User: How can a small protein grip a surface where oily side chains lie among charged groups and exposed backbone? The target is an Agenet-like domain from Macleaya cordata, and the binder is a 65-residue minibinder.

Target sequence: MEFSRGERVEISIKQKDFYGSYYTGKFLSGVGLNKFLVEYETLRSNRCETSRITDIVDAPNVRPFPPEVKVTDFSLHDIVDAYENDAWWVGTISGIINSTNYYVYFENTGEIFAYPNSDLRVHQELVNGNWVVSHKKGLK

Starting binder: MIIKFKDKEYRAKAAKIGNYVLINLRERGDFSSGSLAPYRIPASEFDEDDEESDFKKALEAALKQ

Predicted structure:
């Protein structure tokens, strides 16, 4: 058990069409052997805006909220997460519009959309307890 | 799923999150405008055998703005 109650986490929704998503939430408790009770930060009940949605999810789909990586610009082929629809979605920089706006390619749909850098972050993976940035070559 | 509505196409998708189904909608096409607001309904009201009907309702609600 590696989370404390109230710890900020991300939940990957590994369902058809939602692969590559990360939703922000809070860890509440363990449930049985390999499941967690979580509360989503941005997803709310339509019945009451003060009521947040809770869920019981598989433990492997939960990770700590990743550290902030300060990046002033992105390069072609960088792996990023784009924020949209209350979640982060994995994609690849496919074009540079200017210093603050980028095209991102999404492999699932083959689509390309534009995002401001304020809606982008460097994609990170947790490998053996260490955060690693997911890009092939060093930046210049 | 691709849904035609009036003279545009939209991509609709759904996932179960807690006791709800979250429906995401976005106008189809490269360089299109951003996503429509997500639409959430109780899981008991989502018809898995007729997703298109549920998606069209969500789309109509989102475009009402």
């Amino acid at each position: 058990m590696e989370f404390s109650r109230g710890e900020r986490v991300e939940i990957s929704i590994k369902q058809k069409d939602f692969y590559g998503s990360y939703y922000t939430g809070k860890f509440l408790s363990g449930v049985g052997l390999n499941k967690f009770l979580v509360e989503y930060e941005t997803l709310r009940s339509n019945r009451c805006e003060t009521s947040r949605i809770t869920d019981i999810v598989d433990a492997p789909n939960v990770r700590p909220f990743p550290p902030e990586v300060k990046v002033t610009d992105f390069s072609l082929h960088d792996i990023v997460d784009a924020y949209e629809n209350d979640a982060w979605w994995v994609g690849t920089i496919s074009g540079i519009i200017n210093s603050t706006n980028y095209y991102v390619y999404f492999e699932n749909t083959g689509e390309i959309f534009a995002y401001p850098n304020s809606d982008l972050r460097v994609h990170q993976e947790l490998v053996n307890g260490n955060w690693v940035v997911s890009h092939k070559k060093g930046l210049k | 799923m691709i849904i035609k509505f009036k003279d545009k196409e939209y991509r609709a998708k759904a996932a179960k999150i807690g006791n709800y189904v979250l429906i995401n909608l976005r106008e189809r096409g490269d360089f299109s405008s951003g996503s429509l607001a997500p639409y959430r309904i109780p899981a008991s009201e989502f018809d898995e055998d007729d997703e298109e009907s549920d998606f069209k309702k969500a789309l109509e609600a989102a475009l009402k703005q």

Model: It has to cover the nonpolar patches while giving polar groups partners to replace the water they lose. The structures and every change in binding described here are computed, with none measured. At the start, binder Ile17 lies against target Ile13, Tyr40 and Leu43, while binder Arg11 and Arg26 form salt bridges with target Glu111 and Glu84, respectively. Each variant is built on the running best and compared with it.

User: What does L22W do?

Model: Predicted affinity stays about level, so Leu22 remains. In the binder's third strand, leucine touches target Phe18, Tyr23 and Leu43. Tryptophan keeps Leu43 but exchanges the aromatic partners for target Arg44 and Ile53, so the larger ring seems to relocate contact without adding value.

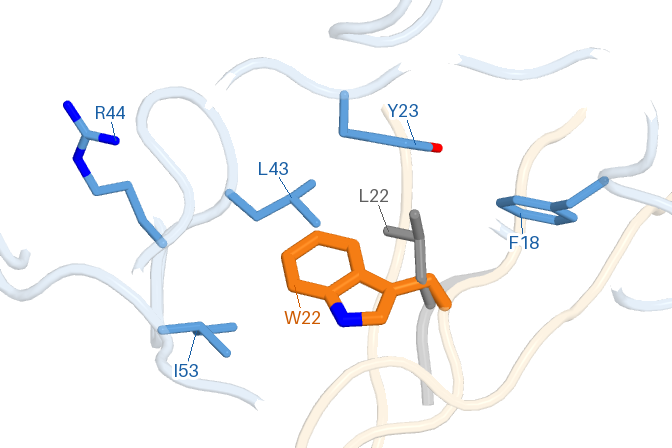
L22W, with the old side chain gray, the new one orange, and target Phe18, Tyr23, Leu43, Arg44 and Ile53 blue. Dashes in these pictures mark polar contacts in a single prediction; only those that persist from model to model count as bonds in the text.

User: How about R40L, in the fourth strand?

Model: This variant is expected to be a stronger binder and becomes the running best. Arginine rests against target Arg44 and hydrogen-bonds to its backbone. Leucine gives up that bond but also reaches target Leu43 and Ile53, and adds a backbone-to-backbone hydrogen bond with target Asn46. A compact nonpolar group plausibly suits this patch better than a positive charge beside another arginine.

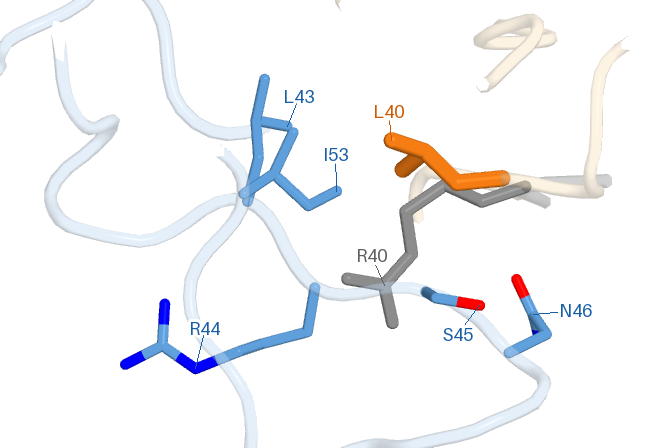
R40L beside target Leu43, Arg44, Asn46 and Ile53.

User: And F31L?

Model: There is little change in predicted affinity, and Phe31 stays. This binder loop residue touches target Tyr103 and Ile112 and pairs with the Ile112 backbone. Leucine loses those contacts and pairs with the backbone of target Ala114 instead, which suggests that the loop has alternative ways to settle.

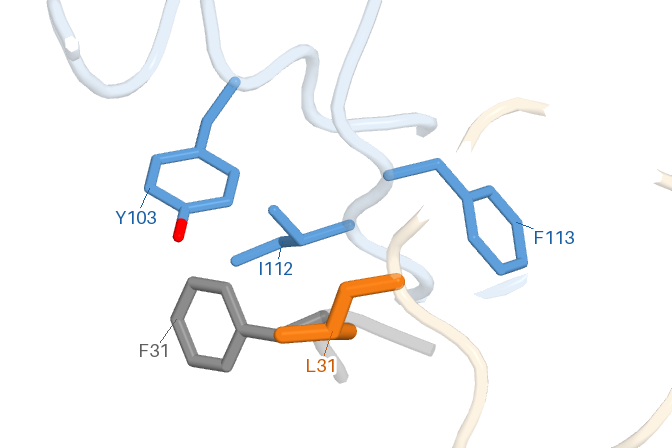
F31L with target Tyr103, Ile112 and Phe113.

User: What happens with Y20W, R26L and I41R together?

Model: Predicted affinity falls, and none is kept. Tryptophan meets target Ser45 and Ile53 as tyrosine does. Binder Leu26 touches target Glu84 and Phe113 but cannot make arginine's salt bridge, and position 41 loses its faint contact with target Arg47. Binder Leu40 also loses its backbone pairing with target Asn46. The missing polar bonds may matter, but no single replacement can be blamed.

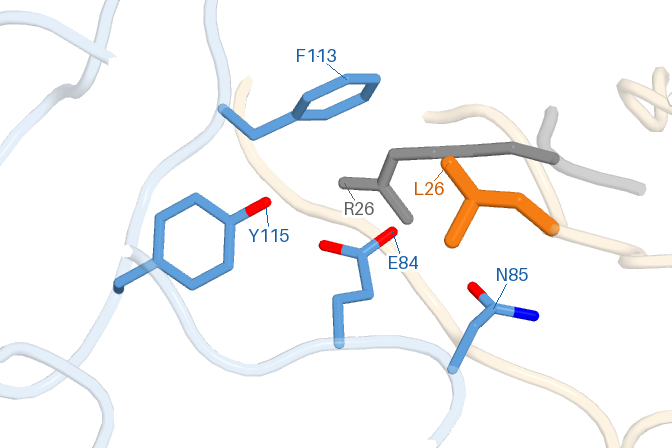
R26L with target Glu84, Asn85, Phe113 and Tyr115.

User: What about G18L, F31I and Y39K?

Model: A far weaker binder is expected, so all are dropped. In the running best, the backbone of binder Gly18 bonds to target Asp55, binder Phe31 meets target Tyr103 and Ile112, and binder Tyr39 meets target Asn46. The variant cannot be placed reliably, so its contacts are unknown. Glycine permits turns that leucine strains, which is one possible cause.

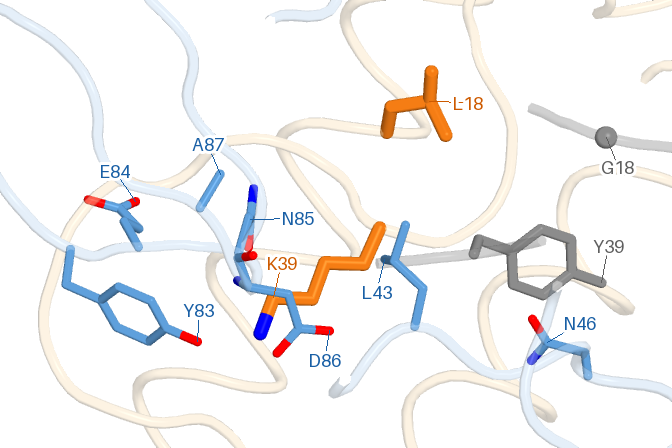
Y39K and G18L laid onto the earlier design's pose, with target residues including Leu43, Asn46 and Asn85.

User: How does K16F fare?

Model: It leaves predicted affinity much the same, and Lys16 is retained. Either residue, in the binder's second strand, bonds to target Gln15 through its backbone, and the ring finds no additional partner.

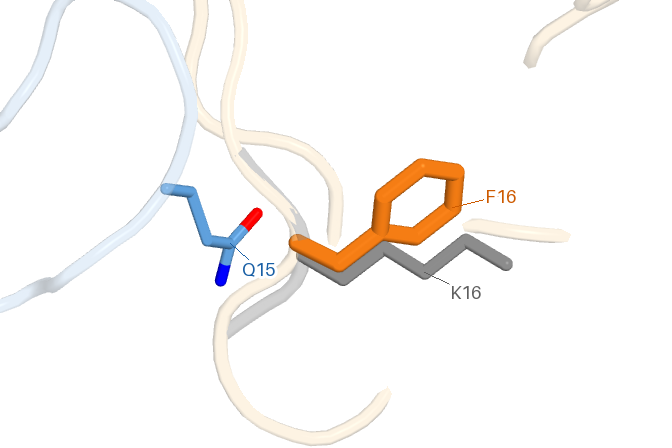
K16F beside target Gln15.

User: What does E27Y do?

Model: Predicted affinity holds steady, so it is not adopted. Binder Glu27, in the third strand, has no lasting target contact, and tyrosine only grazes target Phe113. Elsewhere, gains that include a salt bridge from binder Arg28 to target Glu111 come with lost hydrogen bonds to target Glu84 and Asn46.

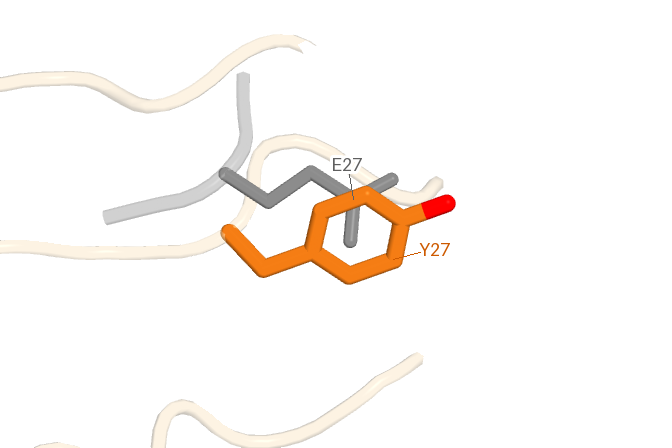
E27Y, with no target residue close enough to draw.

User: And E27M?

Model: The variant is expected to bind about as well, leaving the running best unchanged. Methionine removes a charge but, like glutamate, finds no steady partner on the target.

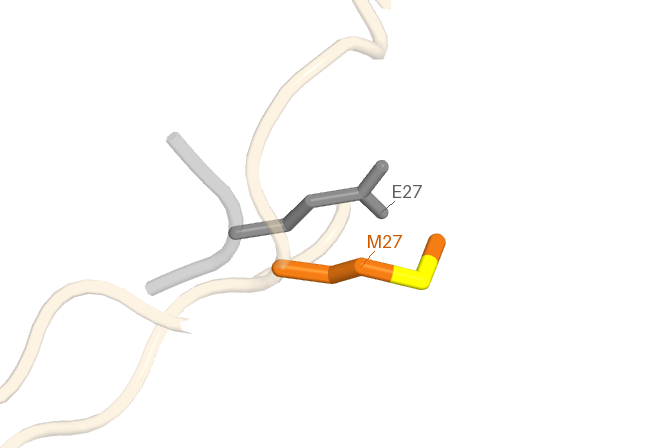
E27M, with no target residue within drawing range.

User: What about E27N?

Model: Predicted affinity rises, and Asn27 is carried forward, although it too lacks a steady target contact. Binder Arg28 gains a salt bridge to target Glu111 and binder Phe31 meets target Phe113, while binder Ser35 loses its hydrogen bond to target Glu84. An indirect effect on the adjoining loop is plausible. The bridge also appears with E27Y, however, so it cannot explain the gain alone.

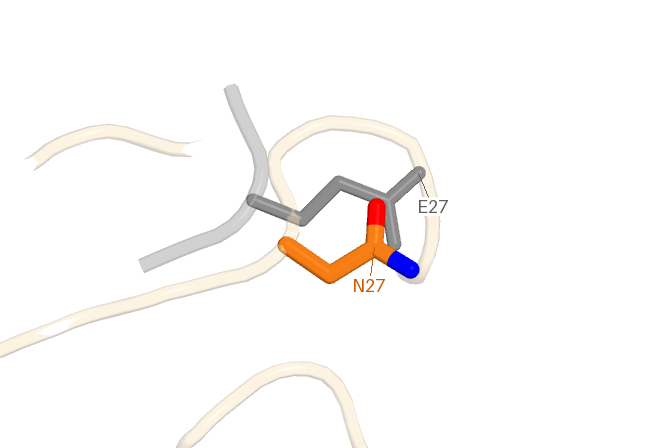
E27N, with no target residue near enough to show.

User: What comes of I17Y, R26N and S32Y?

Model: Predicted affinity falls sharply, and the set is discarded. Beforehand, binder Ile17 sits among target Ile13, Tyr40 and Leu43, binder Arg26 pairs with target Glu84, and binder Ser32 brushes target Ala114. No dependable arrangement emerges for the variant. Crowding by Tyr17 or the missing charge at 26 could contribute, but neither is isolated.

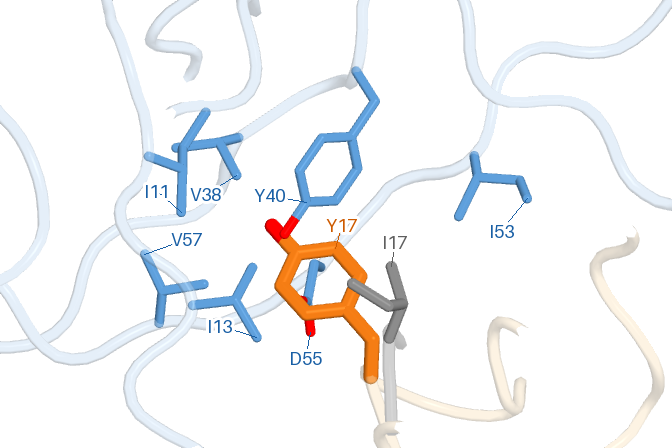
I17Y laid onto the earlier design's pose, with target residues including Ile13, Tyr40, Ile53 and Asp55.

User: How does E45D compare?

Model: Predicted affinity hardly moves, and Glu45 stays. Both acids reach from this binder loop to form a salt bridge with target Arg47, so the shorter chain appears sufficient.

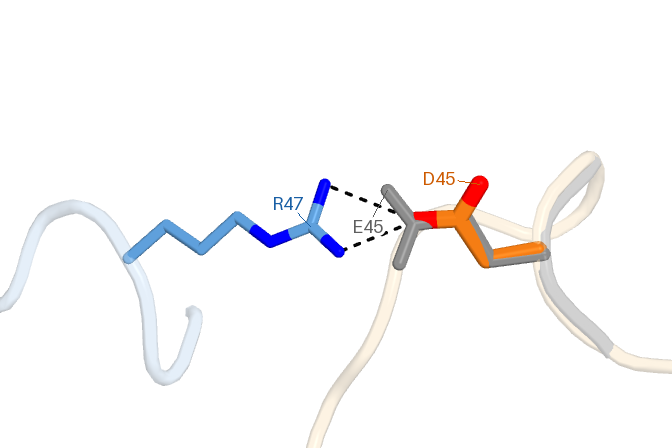
E45D beside target Arg47.

User: And F31P?

Model: This is expected to be a weaker binder and is not kept. In the running best, binder Phe31 touches target Phe113 and pairs with the backbone of target Ala114. Proline preserves the pairing but loses the Phe113 contact. Since leucine is tolerated in an earlier design, proline's constraint on the loop may matter more than the absent aromatic ring.

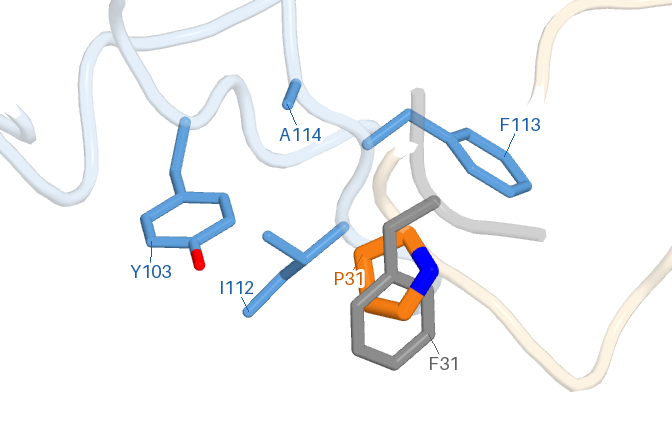
F31P with target Tyr103, Ile112, Phe113 and Ala114.

User: What do R28H, L40F and I41T do together?

Model: They bring a large fall in predicted affinity, and none is retained. Histidine only brushes target Glu111, where arginine forms a salt bridge. Binder Phe40 keeps leucine's neighbours but loses the backbone hydrogen bonds to target Asn46, and threonine loses isoleucine's light touch on target Arg47. Polar links weaken in separate places, and their shares of the loss are unknown.

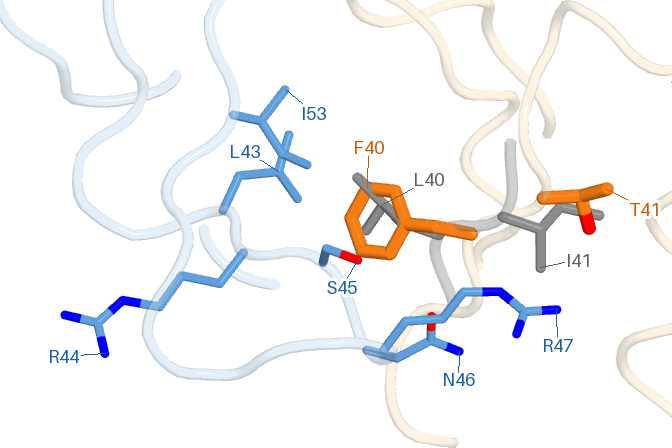
L40F and I41T with target Leu43, Arg44, Asn46, Arg47 and Ile53.

User: What about R11N, A14Y and L40F?

Model: A weaker binder is predicted, so the running best stands. Binder Asn11 offers target Glu111 a hydrogen bond in place of a salt bridge. Tyrosine, like alanine, just skims target Lys16 and Phe18. Binder Phe40 again lacks backbone-to-backbone pairing with target Asn46, hinting that its bulk displaces the strand, though it is never tested alone.

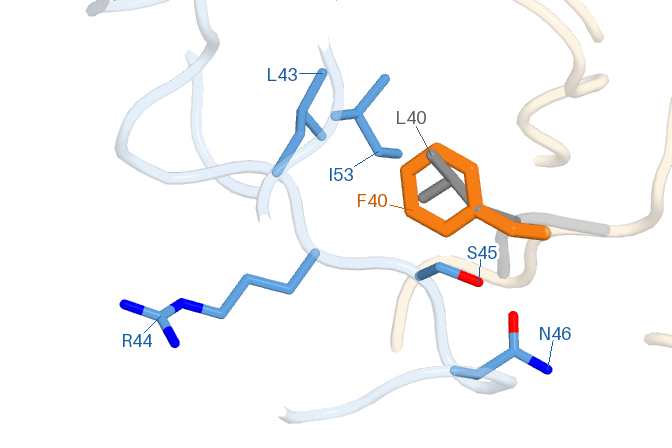
L40F with target Leu43, Arg44, Ser45, Asn46 and Ile53.

User: What does A14S do?

Model: Predicted affinity falls, so Ala14 stays in the second strand. Both residues make only glancing contact with target Lys16 and Phe18, which does not explain the result. Farther away, binder Arg26, Arg28 and Phe31 lose contacts with target Glu84, Glu111 and Phe113, respectively, so the effect may be indirect.

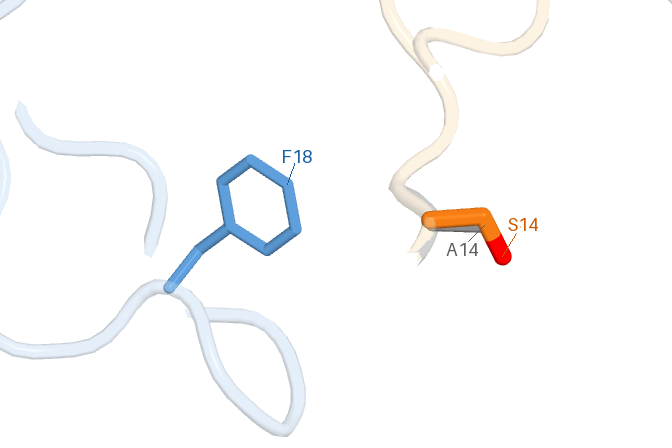
A14S beside target Phe18.

User: How about R11V?

Model: The variant is expected to bind more weakly and is set aside. From the second strand, binder Arg11 lies along target Thr109 and Glu111 and pairs with the latter's charge. Short, neutral valine scarcely reaches Glu111, and binder Arg28 loses its bridge too. Length and positive charge both seem useful here.

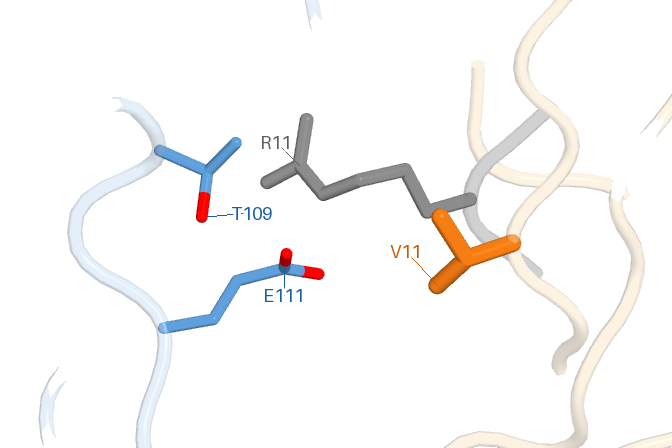
R11V with target Thr109 and Glu111.

User: And K16S?

Model: Here predicted affinity falls, and lysine is kept. The backbone bond to target Gln15 survives, but distant contacts rearrange, with binder Arg28 losing target Glu111 and binder Phe31 losing target Phe113. Because phenylalanine is tolerated at position 16, lost charge is an unlikely explanation. A larger side chain may support the binder's strand better.

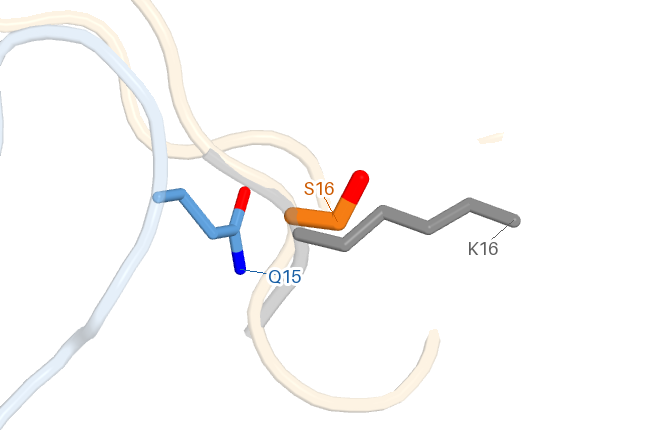
K16S beside target Gln15.

User: What happens with K6E, S35A and Y39F?

Model: Predicted affinity rises, and all three join the running best. Binder loop position 6 has no steady target contact with either charge. Binder Ala35 still touches target Glu84 but lacks serine's hydrogen bond to target Asn85, and binder Phe39 meets target Asn46 as tyrosine does. Removing hydroxyls might lower the cost of shedding water, but the contacts do not explain the gain or single out a replacement.

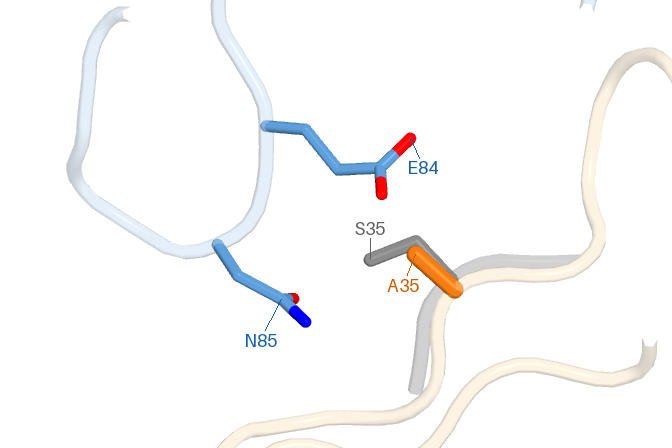
S35A with target Glu84 and Asn85.

User: Which design is best overall?

Model: The one carrying K6E, E27N, S35A, Y39F and R40L. It is expected to be a far stronger binder than the start, and its interface is modelled with confidence.

Final binder: MIIKFEDKEYRAKAAKIGNYVLINLRNRGDFSSGALAPFLIPASEFDEDDEESDFKKALEAALKQ

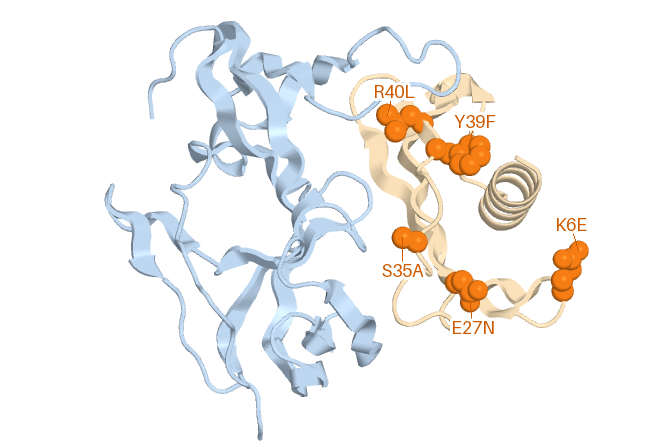
The whole final complex, with the target pale blue, the binder pale orange and side chains that differ from the start as orange spheres.

User: What does this target want from a binder?

Model: The predictions favor a nonpolar centre bordered by complementary charges. Binder Ala15, Ile17, Tyr20 and Leu22 cover the surface around target Phe18, Tyr23, Leu43 and Ile53. Leucine at binder position 40 extends that cover better than arginine, and binder Phe31 meets target Phe113. Binder arginines at 11, 26 and 28 answer target Glu111 and Glu84, while either acid at binder position 45 suits target Arg47. Backbone hydrogen bonds from binder positions 16, 18, 31 and 40 complete the interface.

Side chains with little direct contact also count: the predictions favor asparagine at binder position 27, alanine at 14, and lysine or phenylalanine at 16. They disfavor valine at 11, serine at 14 or 16, and proline at 31. Extra bulk at 17, 18 or 40 and removal of Arg26 call for caution too, although their predicted losses come only from combined replacements.